Designing a minibinder against a PepSY-family protein from Rhizobiaceae

How can a small protein hold a surface where oily side chains lie among charges of both signs, and helices sit beside a strand? Covering a nonpolar group is usually favorable, but a polar group stripped of its water needs a new partner. That was the problem posed by our target, the peptidase propeptide and YPEB domain-containing protein from Rhizobiaceae.

The target sequence was: MLNRLIPLALLSAILAAAPQAHADDDHLDRLRDAVSRGEVMPLSKLQDEVRRAFPGEIIKVELDEDDDRFIYEFKVLKANGRLVEIEMDAKDGRVLDVDTDDDDD

The starting binder, 88 residues long, was: SRYELSIHDMIYLYLLGFMPEYFSREEIEDLEDNPDEYEEYADEEELEKVKRIYEEEGSDAAAEKIESMSKEDLAKLFIAYLIYYYPQ

In silico complex, binder last:
Amino acid sequence: MLNRLIPLALLSAILAAAPQAHADDDHLDRLRDAVSRGEVMPLSKLQDEVRRAFPGEIIKVELDEDDDRFIYEFKVLKANGRLVEIEMDAKDGRVLDVDTDDDDD
Amino acid sequence: SRYELSIHDMIYLYLLGFMPEYFSREEIEDLEDNPDEYEEYADEEELEKVKRIYEEEGSDAAAEKIESMSKEDLAKLFIAYLIYYYPQ
């Protein structure tokens, strides 16, 4: 392995006021802060839980934010071609809702 | 409010959860606050490779690819996202 570490000088960069990432779209900022503080589970763990409970391919992920609560919605395409949508609390991976595309009348 | 996450966003959020295994909080904050100072390390080509793995093989395969990377390569992906895709 080439040991090309980022020089320590990169870590001493000038400490200016934080860039204003805050114009129209700060939900990723709030989610980033929550993940960094350990208040929200990493997406990888949530996806693992979804795949174990709902076999299929995760084809879409949406983030819903409600009063500082983050909820992921996963859309899973099952092997039989049907869709399931799962709402999952990002804090602890608890399944909040499951909605199926039910054609079995 | 509901937001559809792009594959780049999903890779970023995965990296954000994984980076603390290799970087201090202060190092990650410096990258996030000052990405332009590290532009020479941005590796957009590698980020696009991870995105293609996600598209073609799924999120588990993309995660495994990321988990196989060196500390340096992880930083290059993180910087690439911050420069080219993070909403500013």

Nothing was measured at the bench; every structure and outcome here was computed.

In the starting model, the binder's N-terminal loop paired with a target strand through backbone hydrogen bonds, while its first helix lay against target L31, V35 and L43. Each variant was made from the best design so far and compared with it.

E37→G, in the binder's third helix, was predicted to weaken binding. The glutamate had only grazed target I14, and the variant could not be placed reliably. Glycine may have loosened the helix, since so faint a contact explained little.

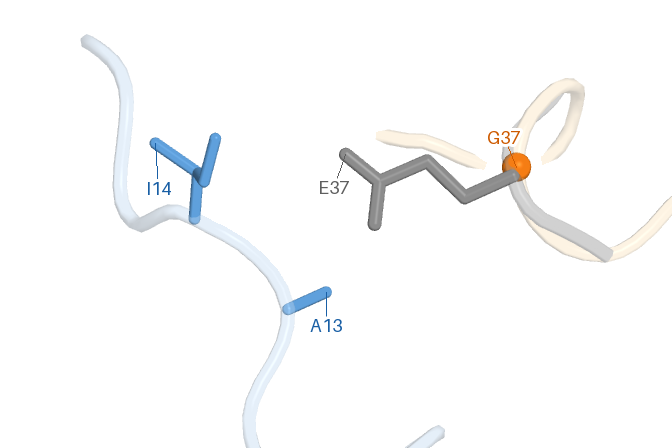
E37→G near target A13 and I14, with the variant overlaid on the earlier pose, the old side chain gray, the new residue orange and target residues blue. Dashes in these pictures mark polar contacts in a single prediction; the text goes by what most predictions agree on, which may be fewer bonds.

L5→V, in the N-terminal loop, also came out behind in the prediction. The leucine had rested against target L63 and Y72 while its backbone bonded to target V61. With valine, no dependable pose emerged. The shorter, branched side chain probably filled this nonpolar site less well.

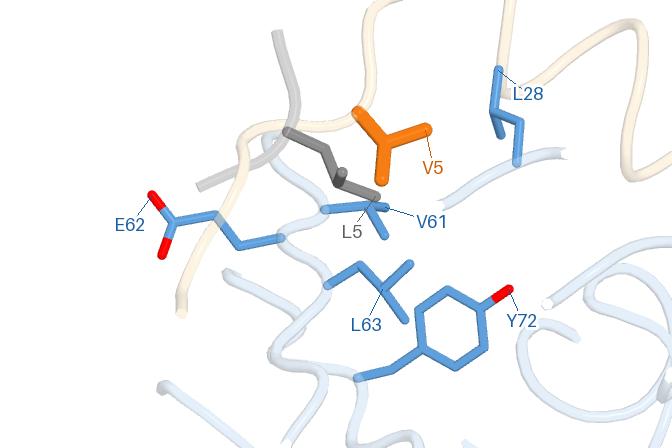
L5→V beside target V61, L63 and Y72.

D33→G, in the second helix, left predicted affinity about the same. Neither residue kept hold of the target, and a new contact between binder L5 and target V61 brought no evident benefit. The starting design stayed in place.

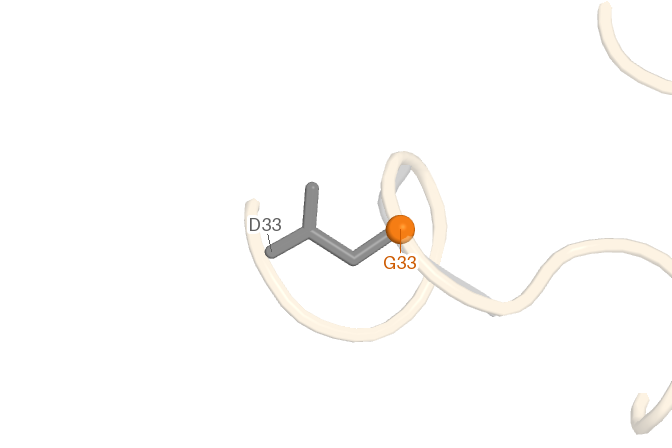
D33→G, with the old binder overlaid on the new pose and no target residue near enough to draw.

A63→I, in the fifth helix, was predicted to strengthen binding greatly. Alanine had made no lasting contact, whereas isoleucine settled against target S44 and Q47. The binder shifted, and its Y14 gained contact with target L43 and a hydrogen bond to Q47. Binder S1 lost its backbone bond to target E65, and binder E32 its salt bridge to target R32. The larger side chain apparently filled a gap that mattered more than those links. This became the best design so far.

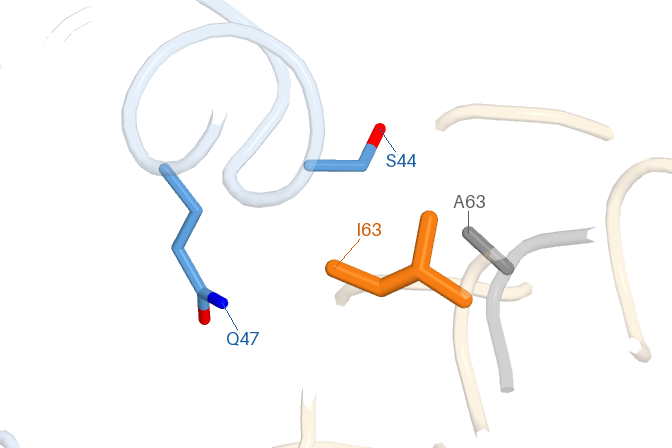
A63→I beside target S44 and Q47.

E4→K in the N-terminal loop, together with E27→Y in the second helix, gave a far poorer predicted binder. Binder E4 had lain against target K60 and E62, while E27 had no regular partner. Lysine might have suited the acidic E62, but could also have repelled K60. The variant had no reliable pose, and neither mutation could be blamed alone.

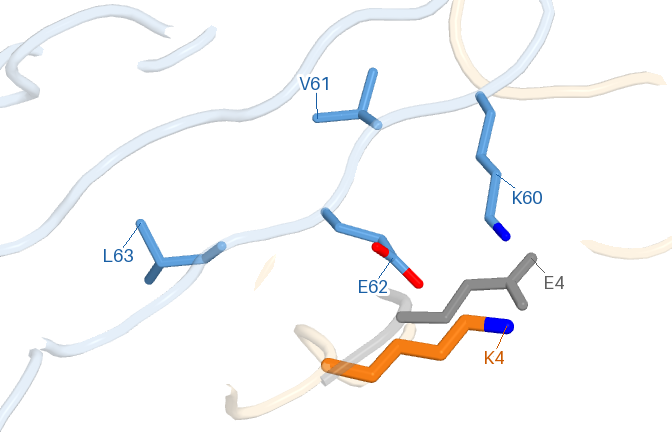
E4→K beside target K60, V61, E62 and L63.

Y14→T, in the first helix, was expected to hurt badly. Tyrosine had covered target L43, S44 and Q47 and hydrogen-bonded to Q47; threonine merely brushed S44 and Q47. The pose moved, and binder Y86 lost its hydrogen bond to target D29. A hydroxyl seemed of little use without the ring's reach and surface.

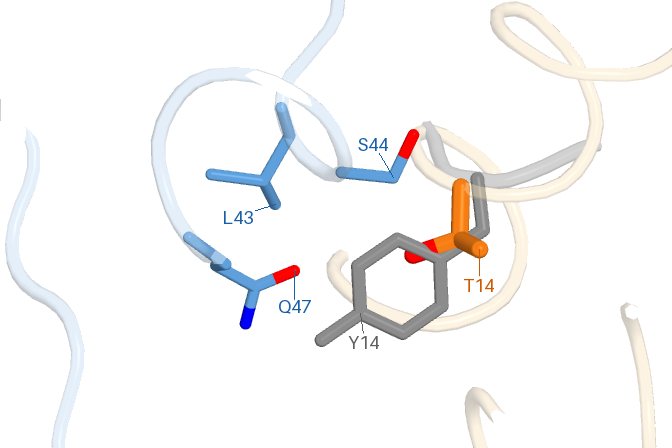
Y14→T beside target L43, S44 and Q47.

D30→E, in the second helix, made no appreciable difference to predicted binding. The pose shifted, but the charge was conserved and neither side chain engaged the target consistently.

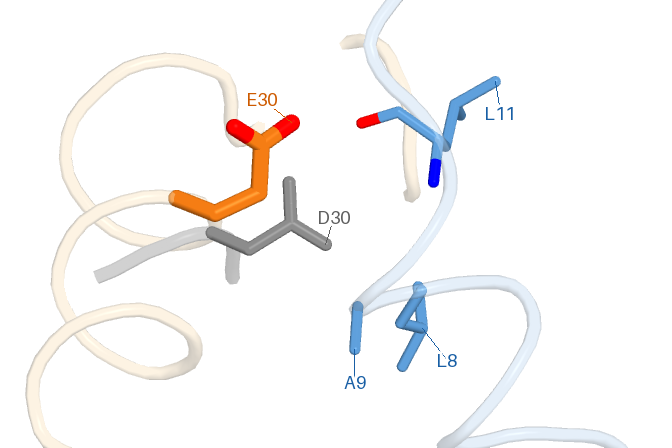
D30→E with target L8, A9 and L11.

S1→F at the N-terminus, with E72→K in the sixth helix, lowered predicted affinity. Serine had skimmed the target strand. In a shifted pose, phenylalanine leaned on target H27 and restored the backbone bond to E65, while binder position 72 had no stable contact before or after. These gains did not explain the decline, and the two mutations could not be separated.

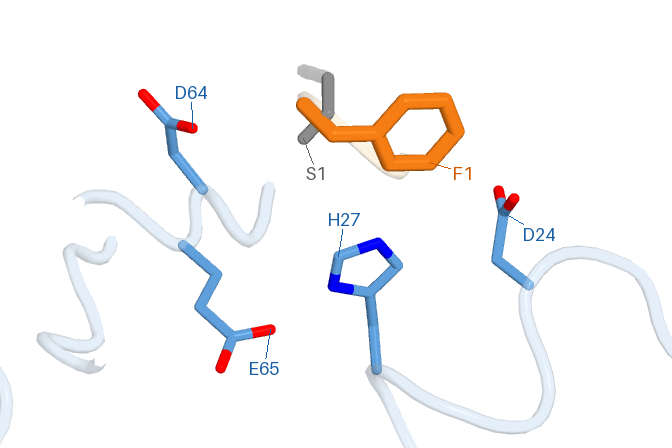
S1→F near target D24, H27, D64 and E65.

Y3→H and N34→I, both in loops, came out far behind in the prediction. Binder Y3 had touched target H27 and paired its backbone with target L63; N34 had no persistent contact. The variant could not be positioned with confidence. A smaller, more polar ring may have unsettled the strand pairing, though the isoleucine could equally have disturbed its own loop.

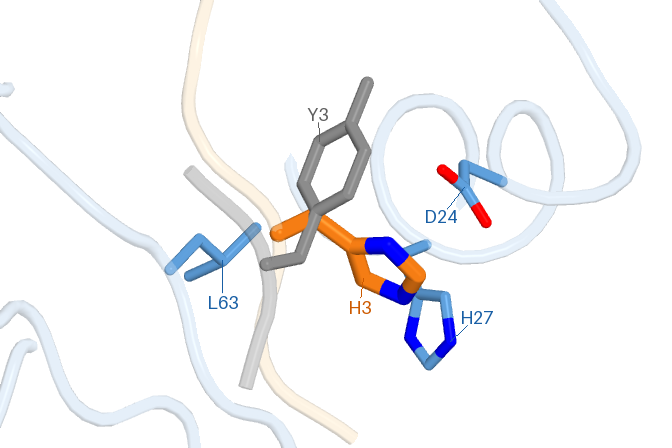
Y3→H near target D24, H27 and L63.

Y14→M was predicted to weaken binding sharply. Methionine scarcely reached target L43, S44 and Q47, and the hydrogen bond to Q47 disappeared. As the binder moved, its L13 left target L28 and its Y86 lost the bond to target D29. Taken with threonine, this suggested that neither a short polar group nor a flexible oily chain could replace tyrosine's combination of ring and hydroxyl.

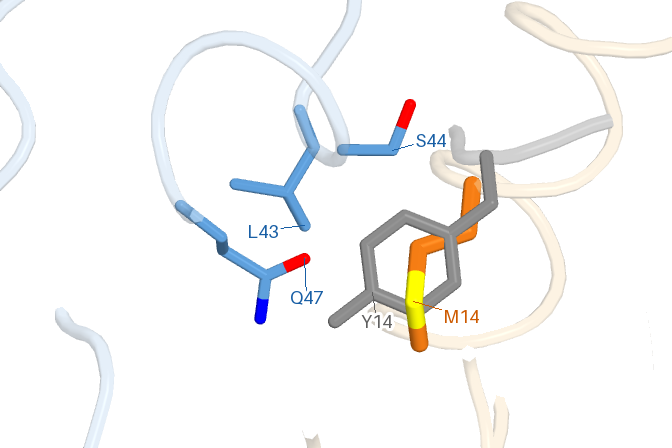
Y14→M beside target L43, S44 and Q47.

L31→V, in the binder's second helix, gave much lower predicted affinity. Neither residue held the target directly, yet the pose changed. Binder S1 bonded to target E65, and binder Y12 and E32 gained polar links to target R32. Meanwhile binder F18 and I63 left target S44, and binder S59 lost its hydrogen bond to target Q47. Altered packing within the binder may have tilted it away from that helix, at a cost the new links could not repay.

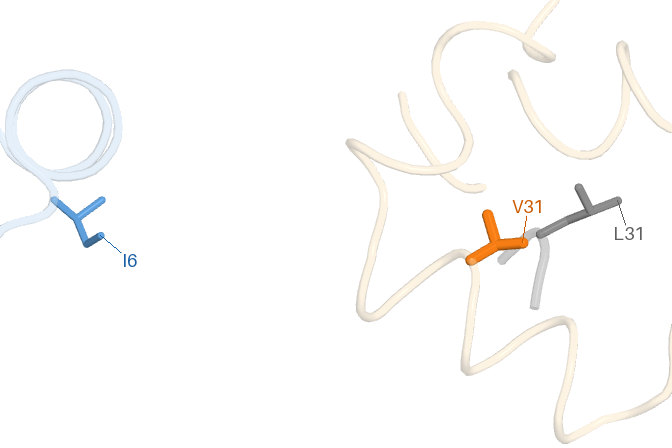
Binder L31→V with target I6.

L5→F produced a much poorer predicted binder. Phenylalanine kept leucine's backbone bond and its contacts with target V61, L63 and Y72, and even reached target L31. The contacts alone did not account for the result. Since the smaller valine had also fallen behind, the site seemed to favor leucine's particular size and shape.

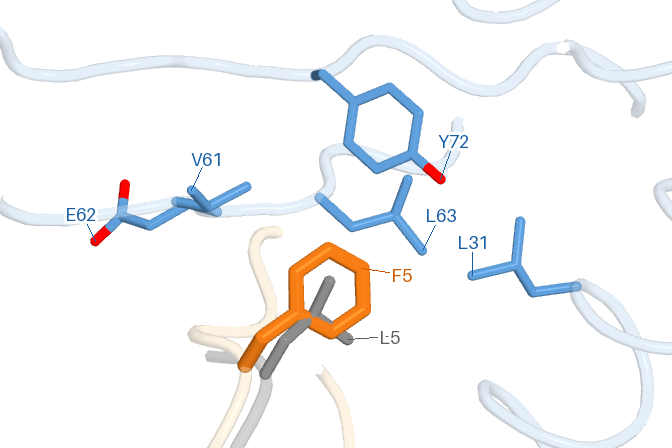
L5→F among target L31, V61, L63 and Y72.

M10→I, in the first helix, came out about level in the prediction. Methionine had touched target L43 and V61, and isoleucine retained only V61. This position appeared to tolerate a different nonpolar shape, but the mutation was not kept.

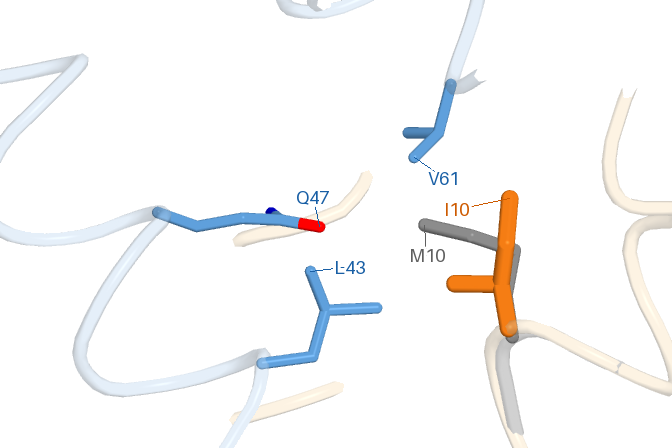
M10→I near target L43, Q47 and V61.

P87→E, in the binder's C-terminal loop, was expected neither to help nor to hurt. In this design neither residue had a lasting partner on the target, so the added charge probably stayed in water.

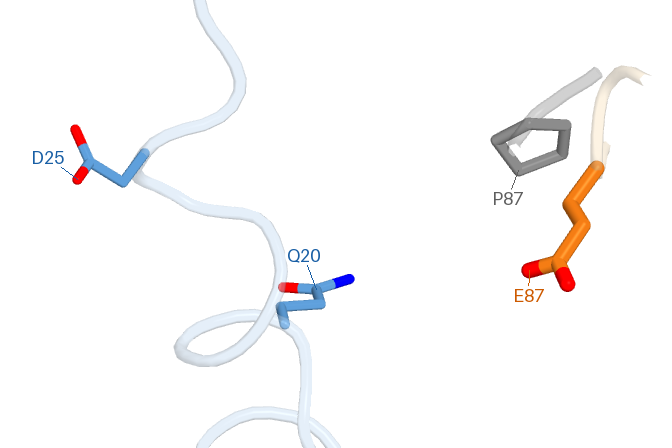
P87→E near target Q20 and D25.

D9→E in the first helix, combined with Y86→K in the C-terminal loop, was predicted to strengthen binding. Aspartate had hardly reached target L28, while the longer glutamate lay against it. Lysine gave up tyrosine's hydrogen bonds to target D29 and R32 and put a positive charge near R32, normally a liability. However, the pose shifted and binder E32 regained its packing and salt bridge with that arginine. These gains may have outweighed the losses, though neither mutation could be credited alone. Both joined A63→I in the best design so far.

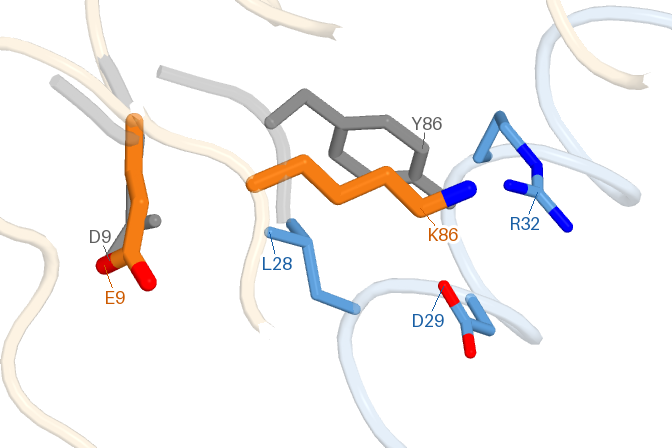
Y86→K and D9→E near target L28, D29 and R32.

D60→E, in the fifth helix, left predicted binding essentially unchanged. Despite a shift in pose, both acids lay against target R51 and formed a salt bridge with it. Charge seemed to matter more than length here, and aspartate was retained.

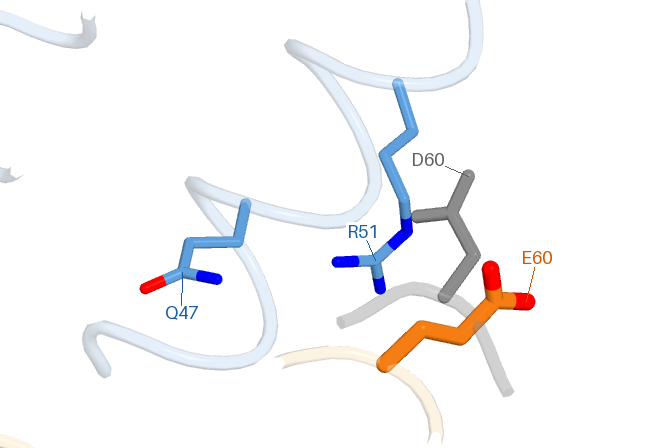
D60→E near target Q47 and R51.

R2→M in the N-terminal loop, with L13→Y in the first helix, was expected to hurt severely. Binder R2 had touched target D64 and formed salt bridges with target E73 and E87, while binder L13 had nestled among target L28, L31 and L43. No trustworthy pose remained. Losing the charge, crowding the leucine cluster, or both could have been responsible.

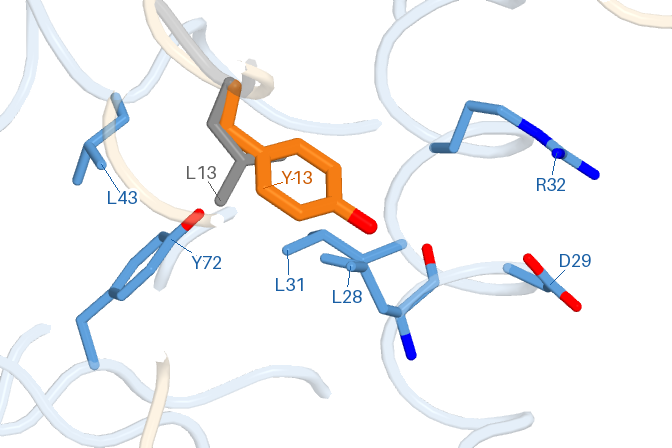
L13→Y near target L28, L31 and L43, with the variant overlaid on the earlier pose.

The best design overall therefore carried D9→E, A63→I and Y86→K. It was a far better predicted binder than the start, and its interface was modelled with confidence.

Its sequence was: SRYELSIHEMIYLYLLGFMPEYFSREEIEDLEDNPDEYEEYADEEELEKVKRIYEEEGSDAAIEKIESMSKEDLAKLFIAYLIYYKPQ

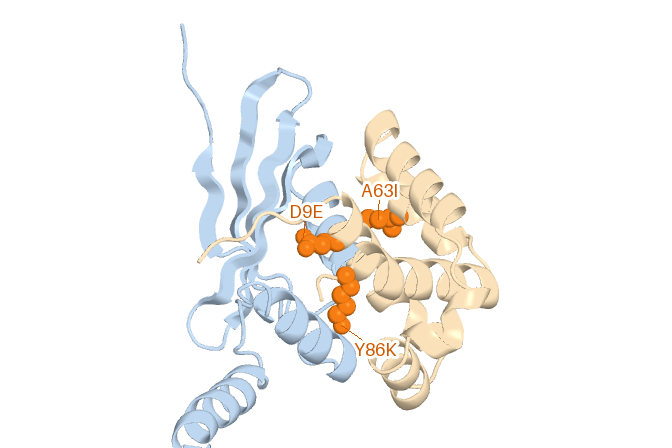
The whole final complex, with the target pale blue, the binder pale orange and the side chains changed from the start as orange spheres.

What, then, did this target want? Most clearly, the predictions favored close coverage of target L43, S44 and Q47, with tyrosine at binder position 14 and the nonpolar bulk of isoleucine at 63, accompanied by binder F18 and S59. They also favored backbone pairing along the target strand through binder Y3 and L5, with leucine preferred at 5. Between these regions, nonpolar side chains at binder positions 10, 13 and 16 covered the target's leucines and valines. Around them, the best model matched charges, setting binder R2 against target E73 and E87, binder E32 against target R32, and an acid at binder position 60 against target R51.

The predictions argued against shrinking or enlarging binder L5, trading Y14 for a side chain without its ring and hydroxyl, and trimming binder L31 or E37, which may have supported the fold. Paired changes involving binder R2, Y3, E4 or L13 also fared badly, though individual blame remained uncertain. Extra contacts alone were no assurance of higher predicted affinity, particularly when packing against target S44 was given up in exchange.